Reshaping a nanobody interface against a HigA antitoxin

The target is a HigA family addiction module antitoxin from an unclassified Terasakiella. The site is a mostly helical surface that includes a short loop.

Target sequence: MTQDIIRREDLHKIDFSDICDGGTLVPVHPGEIILEDFLKPLDMTPYRLAKELHVPVNRMTAIVNGERAVTVDTGMRLSKFFGTTVEFWLRLQNAYDMSVTKVDLSKITPCNETAIQ

Starting nanobody, numbered sequentially along its chain: QVQLQESGGGLVQAGESLRLSCAASGGTFRINLMGWFRQAPGKEREFVASILRSGVADYAMDFVKGRFTISRDNSKNTLYLQMNSLKPEDTAVYYCAAGGPAIRILSEEGYNYWGQGTQVTVSS

Modelled complex:
């Protein structure tokens, strides 16, 4: 039980009925969205997408498998090809990163006006 | 066949808010791509916002930034558009749309099904 990523096919097992717009509460990797919401409905492979985006095939397969982030560069290519804003892909990646990033903040003291002088 | 019915339009004063609803019913039970478009008098129909079943949304950057919020309730098959700080230039017929593959989501070509539209009129 070490799964940090919720796959799209498992979404029906989680109650999303009141999840707010644009702020995903489910830590879904952008690669899952590419695969399930874009590629599968088009009957398109990650290989074909990599060719269409002019990126290495192993980059695309790693993204789809949740092993590699969607960078700004890849996001721009996706936005052109699929007809989205580039911000669409960047928000997806940021939401995922926020959901899985763990940072020990206990040694950081909030800045306050007394300390700044 | 998928049927879309908009509601919630009407006449409001500038600065007020409206919430539009779109109920989806018919053949295809689980619709992935849904969106809102609008058409002002004498203008082409334009993209407002779209949302996937996953809850991931996209917005037109120019006129909706920060004022409109798209959402959906998959259990009710209902799409929403919350419109805040309305301006007279937001006056238009607002159309609910639903489509097939998530491709060309910023254009009408990405959507196969359309509602009849609901009028939103914002007076100054």
């Amino acid at each position: 039980m070490t799964q940090d990523i919720i796959r799209r096919e498992d979404l029906h097992k989680i109650d999303f009925s009141d999840i707010c717009d644009g702020g995903t509460l489910v830590p879904v990797h952008p690669g899952e969205i590419i695969l399930e919401d874009f590629l599968k409905p088009l009957d398109m492979t990650p290989y074909r997408l990599a060719k269409e985006l002019h990126v290495p095939v192993n980059r695309m397969t790693a993204i789809v498998n949740g092993e590699r982030a969607v960078t700004v560069d890849t996001g721009m290519r996706l936005s052109k090809f699929f007809g989205t804003t580039v911000e669409f892909w960047l928000r997806l990646q940021n939401a995922y990163d926020m959901s899985v990033t763990k940072v020990d903040l206990s040694k950081i003291t909030p800045c306050n006006e007394t300390a700044i002088q | 066949q998928v049927q879309l019915q908009e509601s919630g339009g009407g006449l409001v004063q500038a600065g007020e808010s409206l919430r539009l609803s779109c109920a989806a019913s018919g053949g295809t039970f689980r619709i992935n791509l849904m969106g809102w478009f609008r058409q002002a008098p004498g203008k082409e129909r334009e993209f407002v916002a779209s949302i996937l079943r996953s809850g991931v949304a996209d917005y037109a950057m120019d006129f909706v930034k920060g004022r409109f919020t798209i959402s959906r309730d998959n259990s009710k098959n209902t799409l929403y558009l919350q419109m805040n700080s309305l301006k007279p230039e937001d006056t238009a017929v607002y159309y609910c749309a639903a489509g097939g593959p998530a491709i060309r989501i910023l254009s009408e070509e990405g959507y196969n099904y359309w509602g009849q539209g609901t009028q939103v009129t914002v007076s100054s």

Every structure and every effect on binding described here is computed rather than measured.

The nanobody's CDR3 lies across target F38 and L42, then forms backbone hydrogen bonds with target F82 and G83. In CDR2, D58 hydrogen-bonds to target T85, rests against F88 and forms a salt bridge with R91. Each mutant builds on the running best, initially this design.

The A102Y/I103S mutant is predicted to be detrimental. These CDR3 residues originally touch target F38 and L42 respectively, and the mutant cannot be placed reliably. Tyrosine may crowd the site, or serine may give up useful hydrophobic contact.

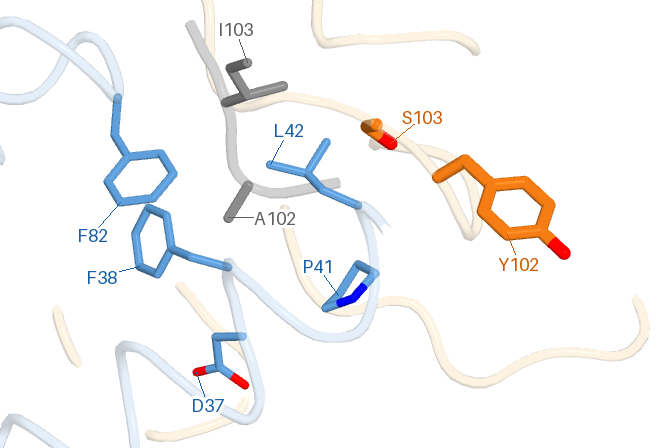
A102Y/I103S is overlaid on the earlier pose, with old side chains gray, new ones orange and target residues, including F38 and L42, blue. These views use one predicted model apiece and draw its polar contacts as dashes; the text follows the consensus of the predictions, so the two can differ.

Mutant Y59N/I105L roughly preserves predicted binding and is not kept. Binder position 59 only grazes target T85 either way. L105 keeps isoleucine's contact with target T84, reaches F38 and F88, and adds a backbone bond to G83. However, the pose shifts and binder R104 loses its bond to target F82, so gains and losses may cancel.

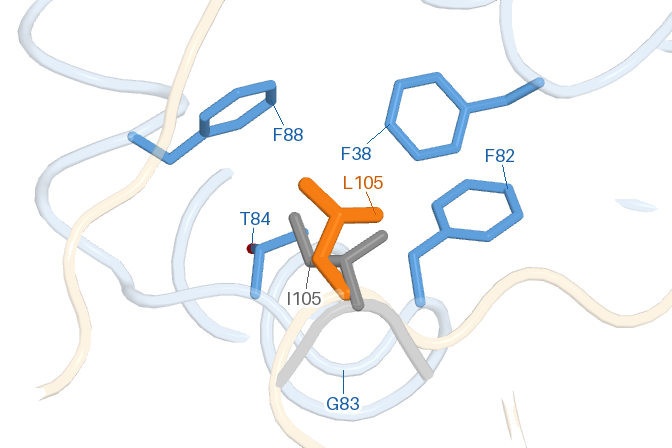
I105L is shown with target F38, G83, T84 and F88.

D58T/I103P is a predicted regression from the running best, with no dependable pose. Threonine lacks the charge that pairs binder D58 with target R91, while proline restricts the CDR3 backbone near target L42. Either could be responsible.

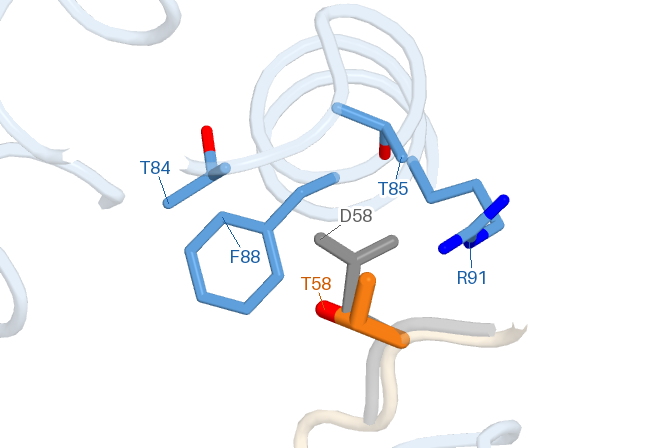
D58T is overlaid on the earlier pose beside target T85, F88 and R91.

The R104G substitution hurts modelled binding and leaves the pose uncertain. Binder R104 bonds to target F82 through its backbone, which glycine could also do in principle. Glycine is much more flexible, though, and may let this stretch of CDR3 lose its shape.

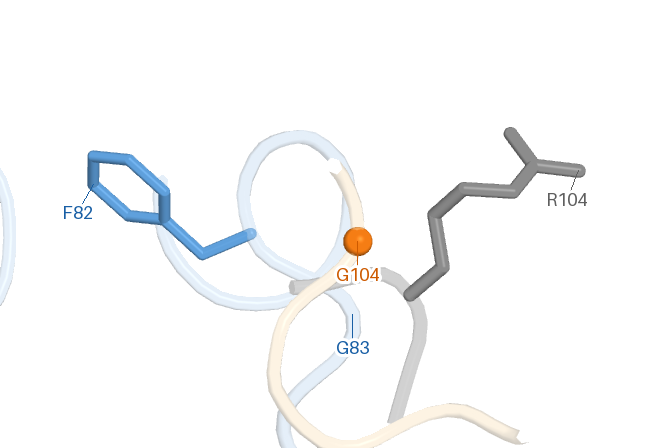
R104G is shown with target F82 and G83.

With I105V, the nanobody is predicted to hold the target far more firmly, and this becomes the running best. Valine, one carbon smaller, still touches target T84, and its backbone now bonds to both F82 and G83. As the pose adjusts, CDR1 residue N32 gains a hydrogen bond to the backbone of target D37. A shorter branched side chain plausibly lets CDR3 settle closer to the target loop.

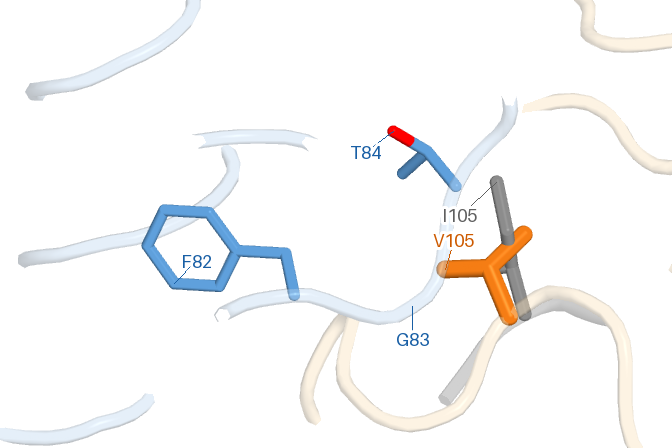
I105V is shown with target F82, G83 and T84.

The computed verdict on P101K is strongly detrimental. Lysine retains proline's contact with target L42, but the pose moves and framework residue M61 parts from target E87. Those contacts hardly explain so large a loss; proline may be helping to stiffen CDR3.

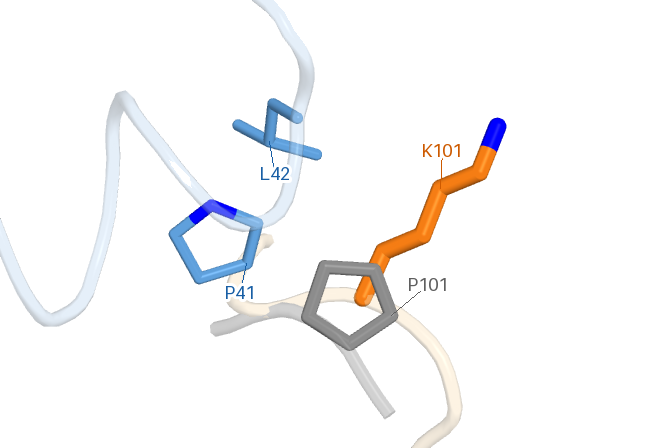
P101K is shown with target P41 and L42.

Mutant G55K/A57V greatly diminishes predicted binding and has no reliable placement. In CDR2, G55 makes no lasting target contact and A57 only brushes target F88 and R91. Small residues may be needed here to shape the loop, although the two effects cannot be separated.

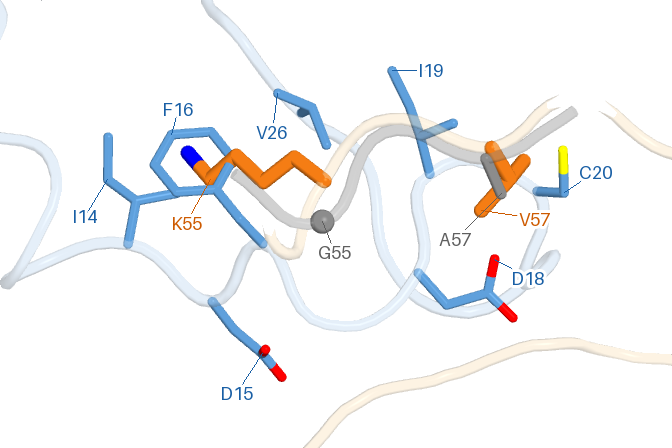
G55K/A57V is overlaid on the earlier pose, with target residues including F16, D18 and I19.

A102L is a large predicted regression from the running best. Alanine touches target F38, and leucine reaches L42 as well, but its binder neighbours P101 and I103 both lose their hold on target L42. The larger side chain seems to gain contact by displacing the rest of the loop.

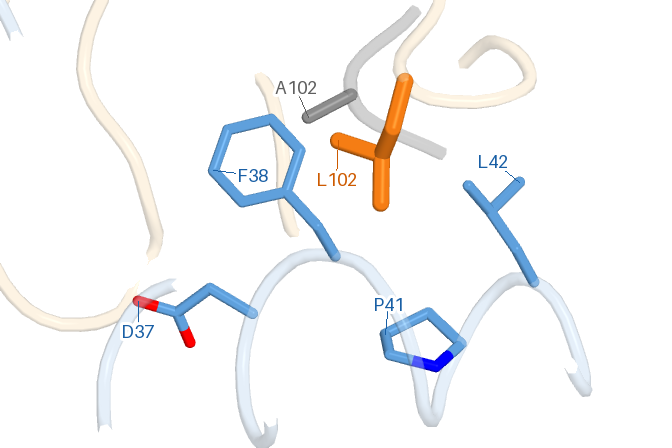
A102L is shown with target D37, F38, P41 and L42.

The A102R substitution severely hurts modelled binding. Arginine gives up target F38 and only skims L42. Binder I103 moves onto target F38, while binder P101 loses target L42 and binder R104 loses its backbone bond. Together with the tyrosine and leucine mutants, this suggests that position 102 has little spare room.

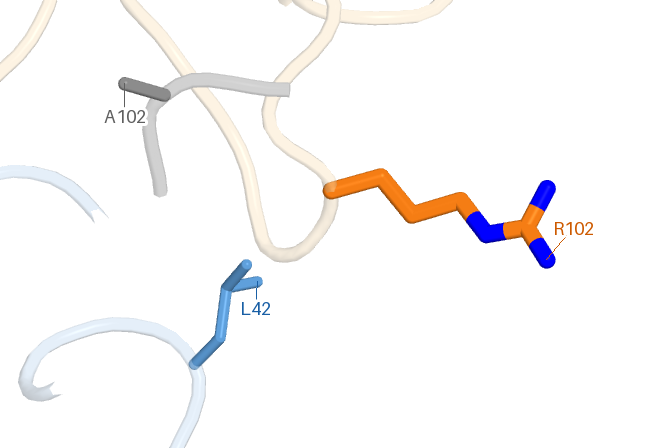
A102R is shown near target L42, with the old binder overlaid on the new pose.

With L52Y/I103V, the nanobody is expected to hold the target far less firmly, and no clear pose emerges. In the running best, L52 rests against target D37 and F38, and I103 against target L42 and F82. Tyrosine's polar ring may fit poorly, or valine may fall short of its partners.

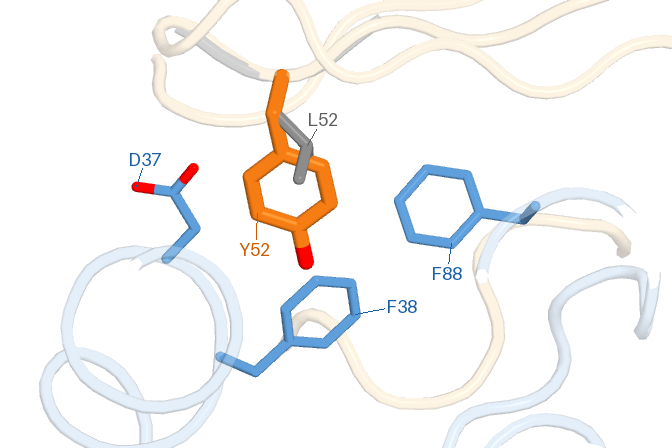
L52Y is overlaid on the earlier pose beside target D37, F38 and F88.

The S54Y mutant is predicted to be strongly detrimental. This CDR2 serine hydrogen-bonds to target D37, and the mutant's placement is uncertain. Tyrosine also has a hydroxyl, but carries it on a bulky ring that probably cannot reproduce the close interaction.

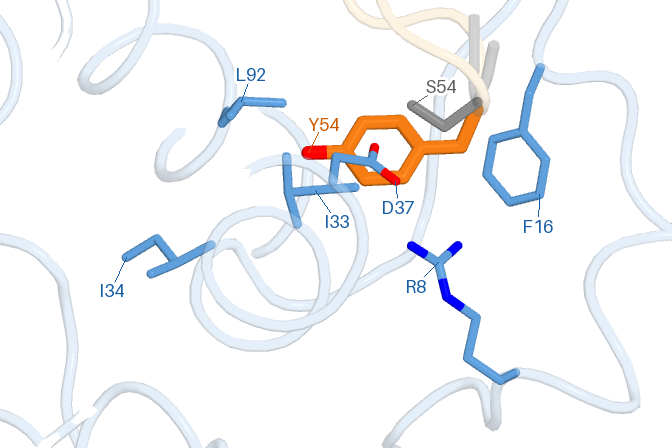
S54Y is overlaid on the earlier pose near target I33, I34 and D37.

Mutant N32E/L106M enhances predicted binding and becomes the running best. E32 trades asparagine's hydrogen bond for packing against target D37 and P41, despite the like charge on D37. M106 keeps leucine's backbone bond to target G83 and its packing along G83, T84 and T85. Binder S54 gains a backbone hydrogen bond to target D37 in the shifted pose, which may help offset the repulsion. Neither substitution can be credited alone.

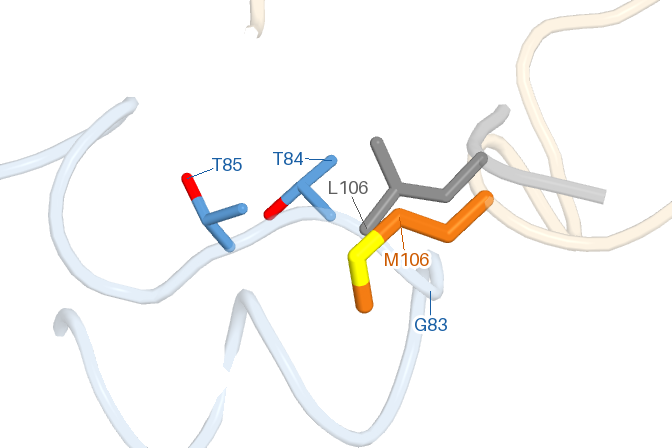
L106M is shown with target G83, T84 and T85.

L52F/M106I brings essentially no predicted change from the running best and is set aside. F52 touches target D37, F38 and F88 just as leucine does, so a ring can apparently fit. I106 keeps the backbone bond but loses target T85. Binder E32 sheds both its packing and its closeness to the charge of target D37, perhaps an even trade.

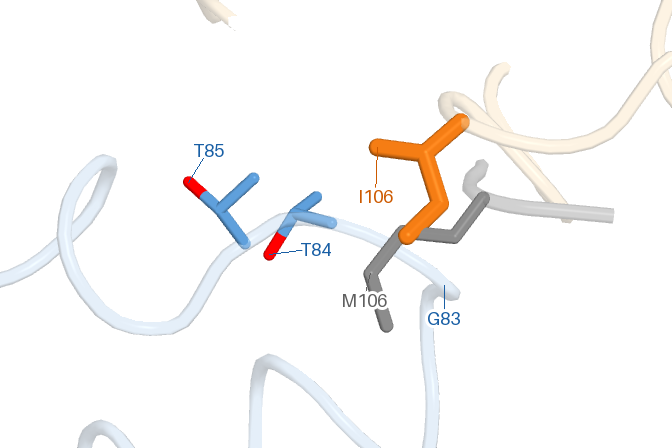
M106I is shown with target G83, T84 and T85.

With V56A/I103Q, the nanobody is predicted to hold the target more firmly, and both substitutions are carried forward. A56 keeps target F88 but gives up I33 and L92. Q103 only grazes target L42 and F82, where isoleucine sits against L42. Binder P101 gains contact with target P41, so lighter packing may allow a better overall fit, but the contacts do not fully explain the gain or say which substitution drives it.

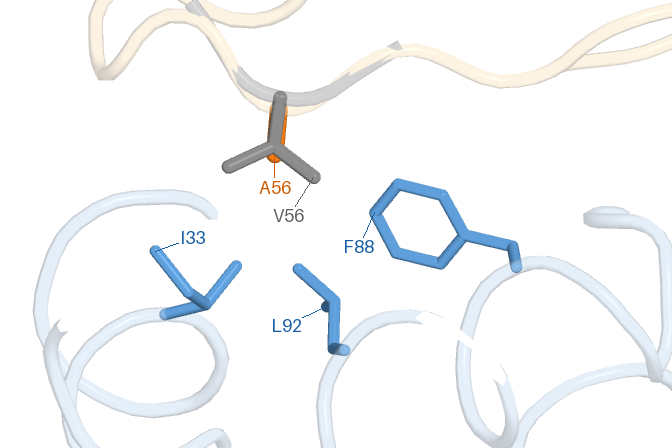
V56A is shown with target I33, F88 and L92.

On this new background, R104G is computed to be strongly detrimental. Glycine loses the backbone bond to target F82 and merely brushes F82 and G83. The disruption spreads: binder S54 loses its backbone bond to target D37, binder A102 leaves target F38, and binder P101 swaps target P41 for F38. Excess loop flexibility is again a plausible cause.

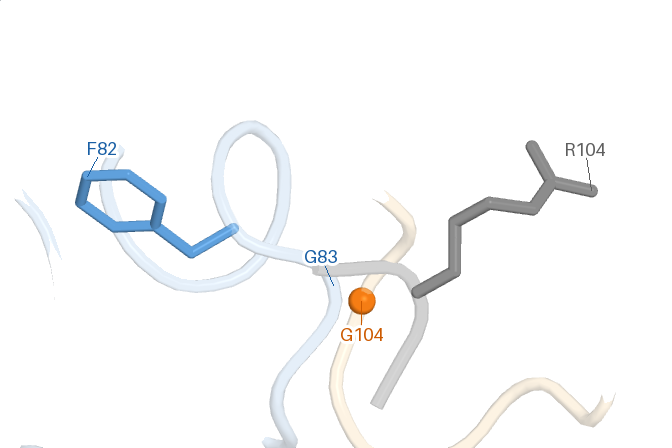
R104G is shown beside target F82 and G83, with the old binder overlaid on the new pose.

The best design carries N32E/V56A/I103Q/I105V/L106M. It has a confidently modelled interface and is predicted to bind far better than the start.

Final sequence: QVQLQESGGGLVQAGESLRLSCAASGGTFRIELMGWFRQAPGKEREFVASILRSGAADYAMDFVKGRFTISRDNSKNTLYLQMNSLKPEDTAVYYCAAGGPAQRVMSEEGYNYWGQGTQVTVSS

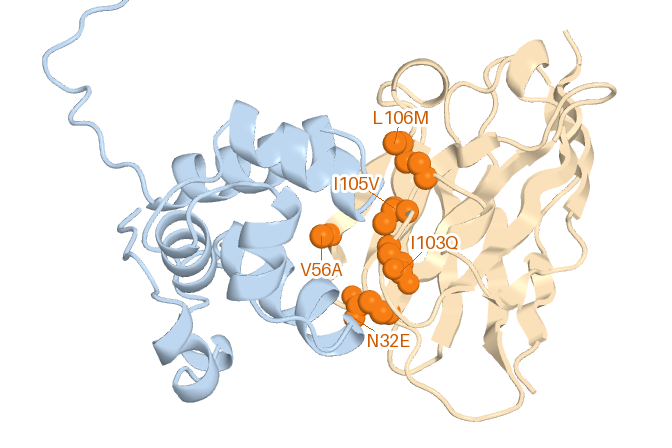
The final complex has the target in pale blue and the nanobody in pale orange, with substituted side chains as orange spheres.

Against this target, the predictions favor a CDR3 whose positions 104 to 106 pair backbone to backbone with target F82 and G83. Compact valine at 105 is the clearest single gain. Arginine is preferred over glycine at 104, while 106 accepts methionine, leucine or isoleucine along the target loop. Proline at 101 and alanine at 102 suit the hydrophobic patch of target F38, P41 and L42.

In CDR2, the favored design has a hydrophobic residue at 52, a small hydrogen-bonding serine at 54 facing target D37, and aspartate at 58 facing target T85 and R91. Binder E32, A56, Q103 and M106 are supported only as parts of pairs. The predictions argue against bulk at 54 or 102, lysine at 101, glycine at 104, and enlarging 55 and 57 together.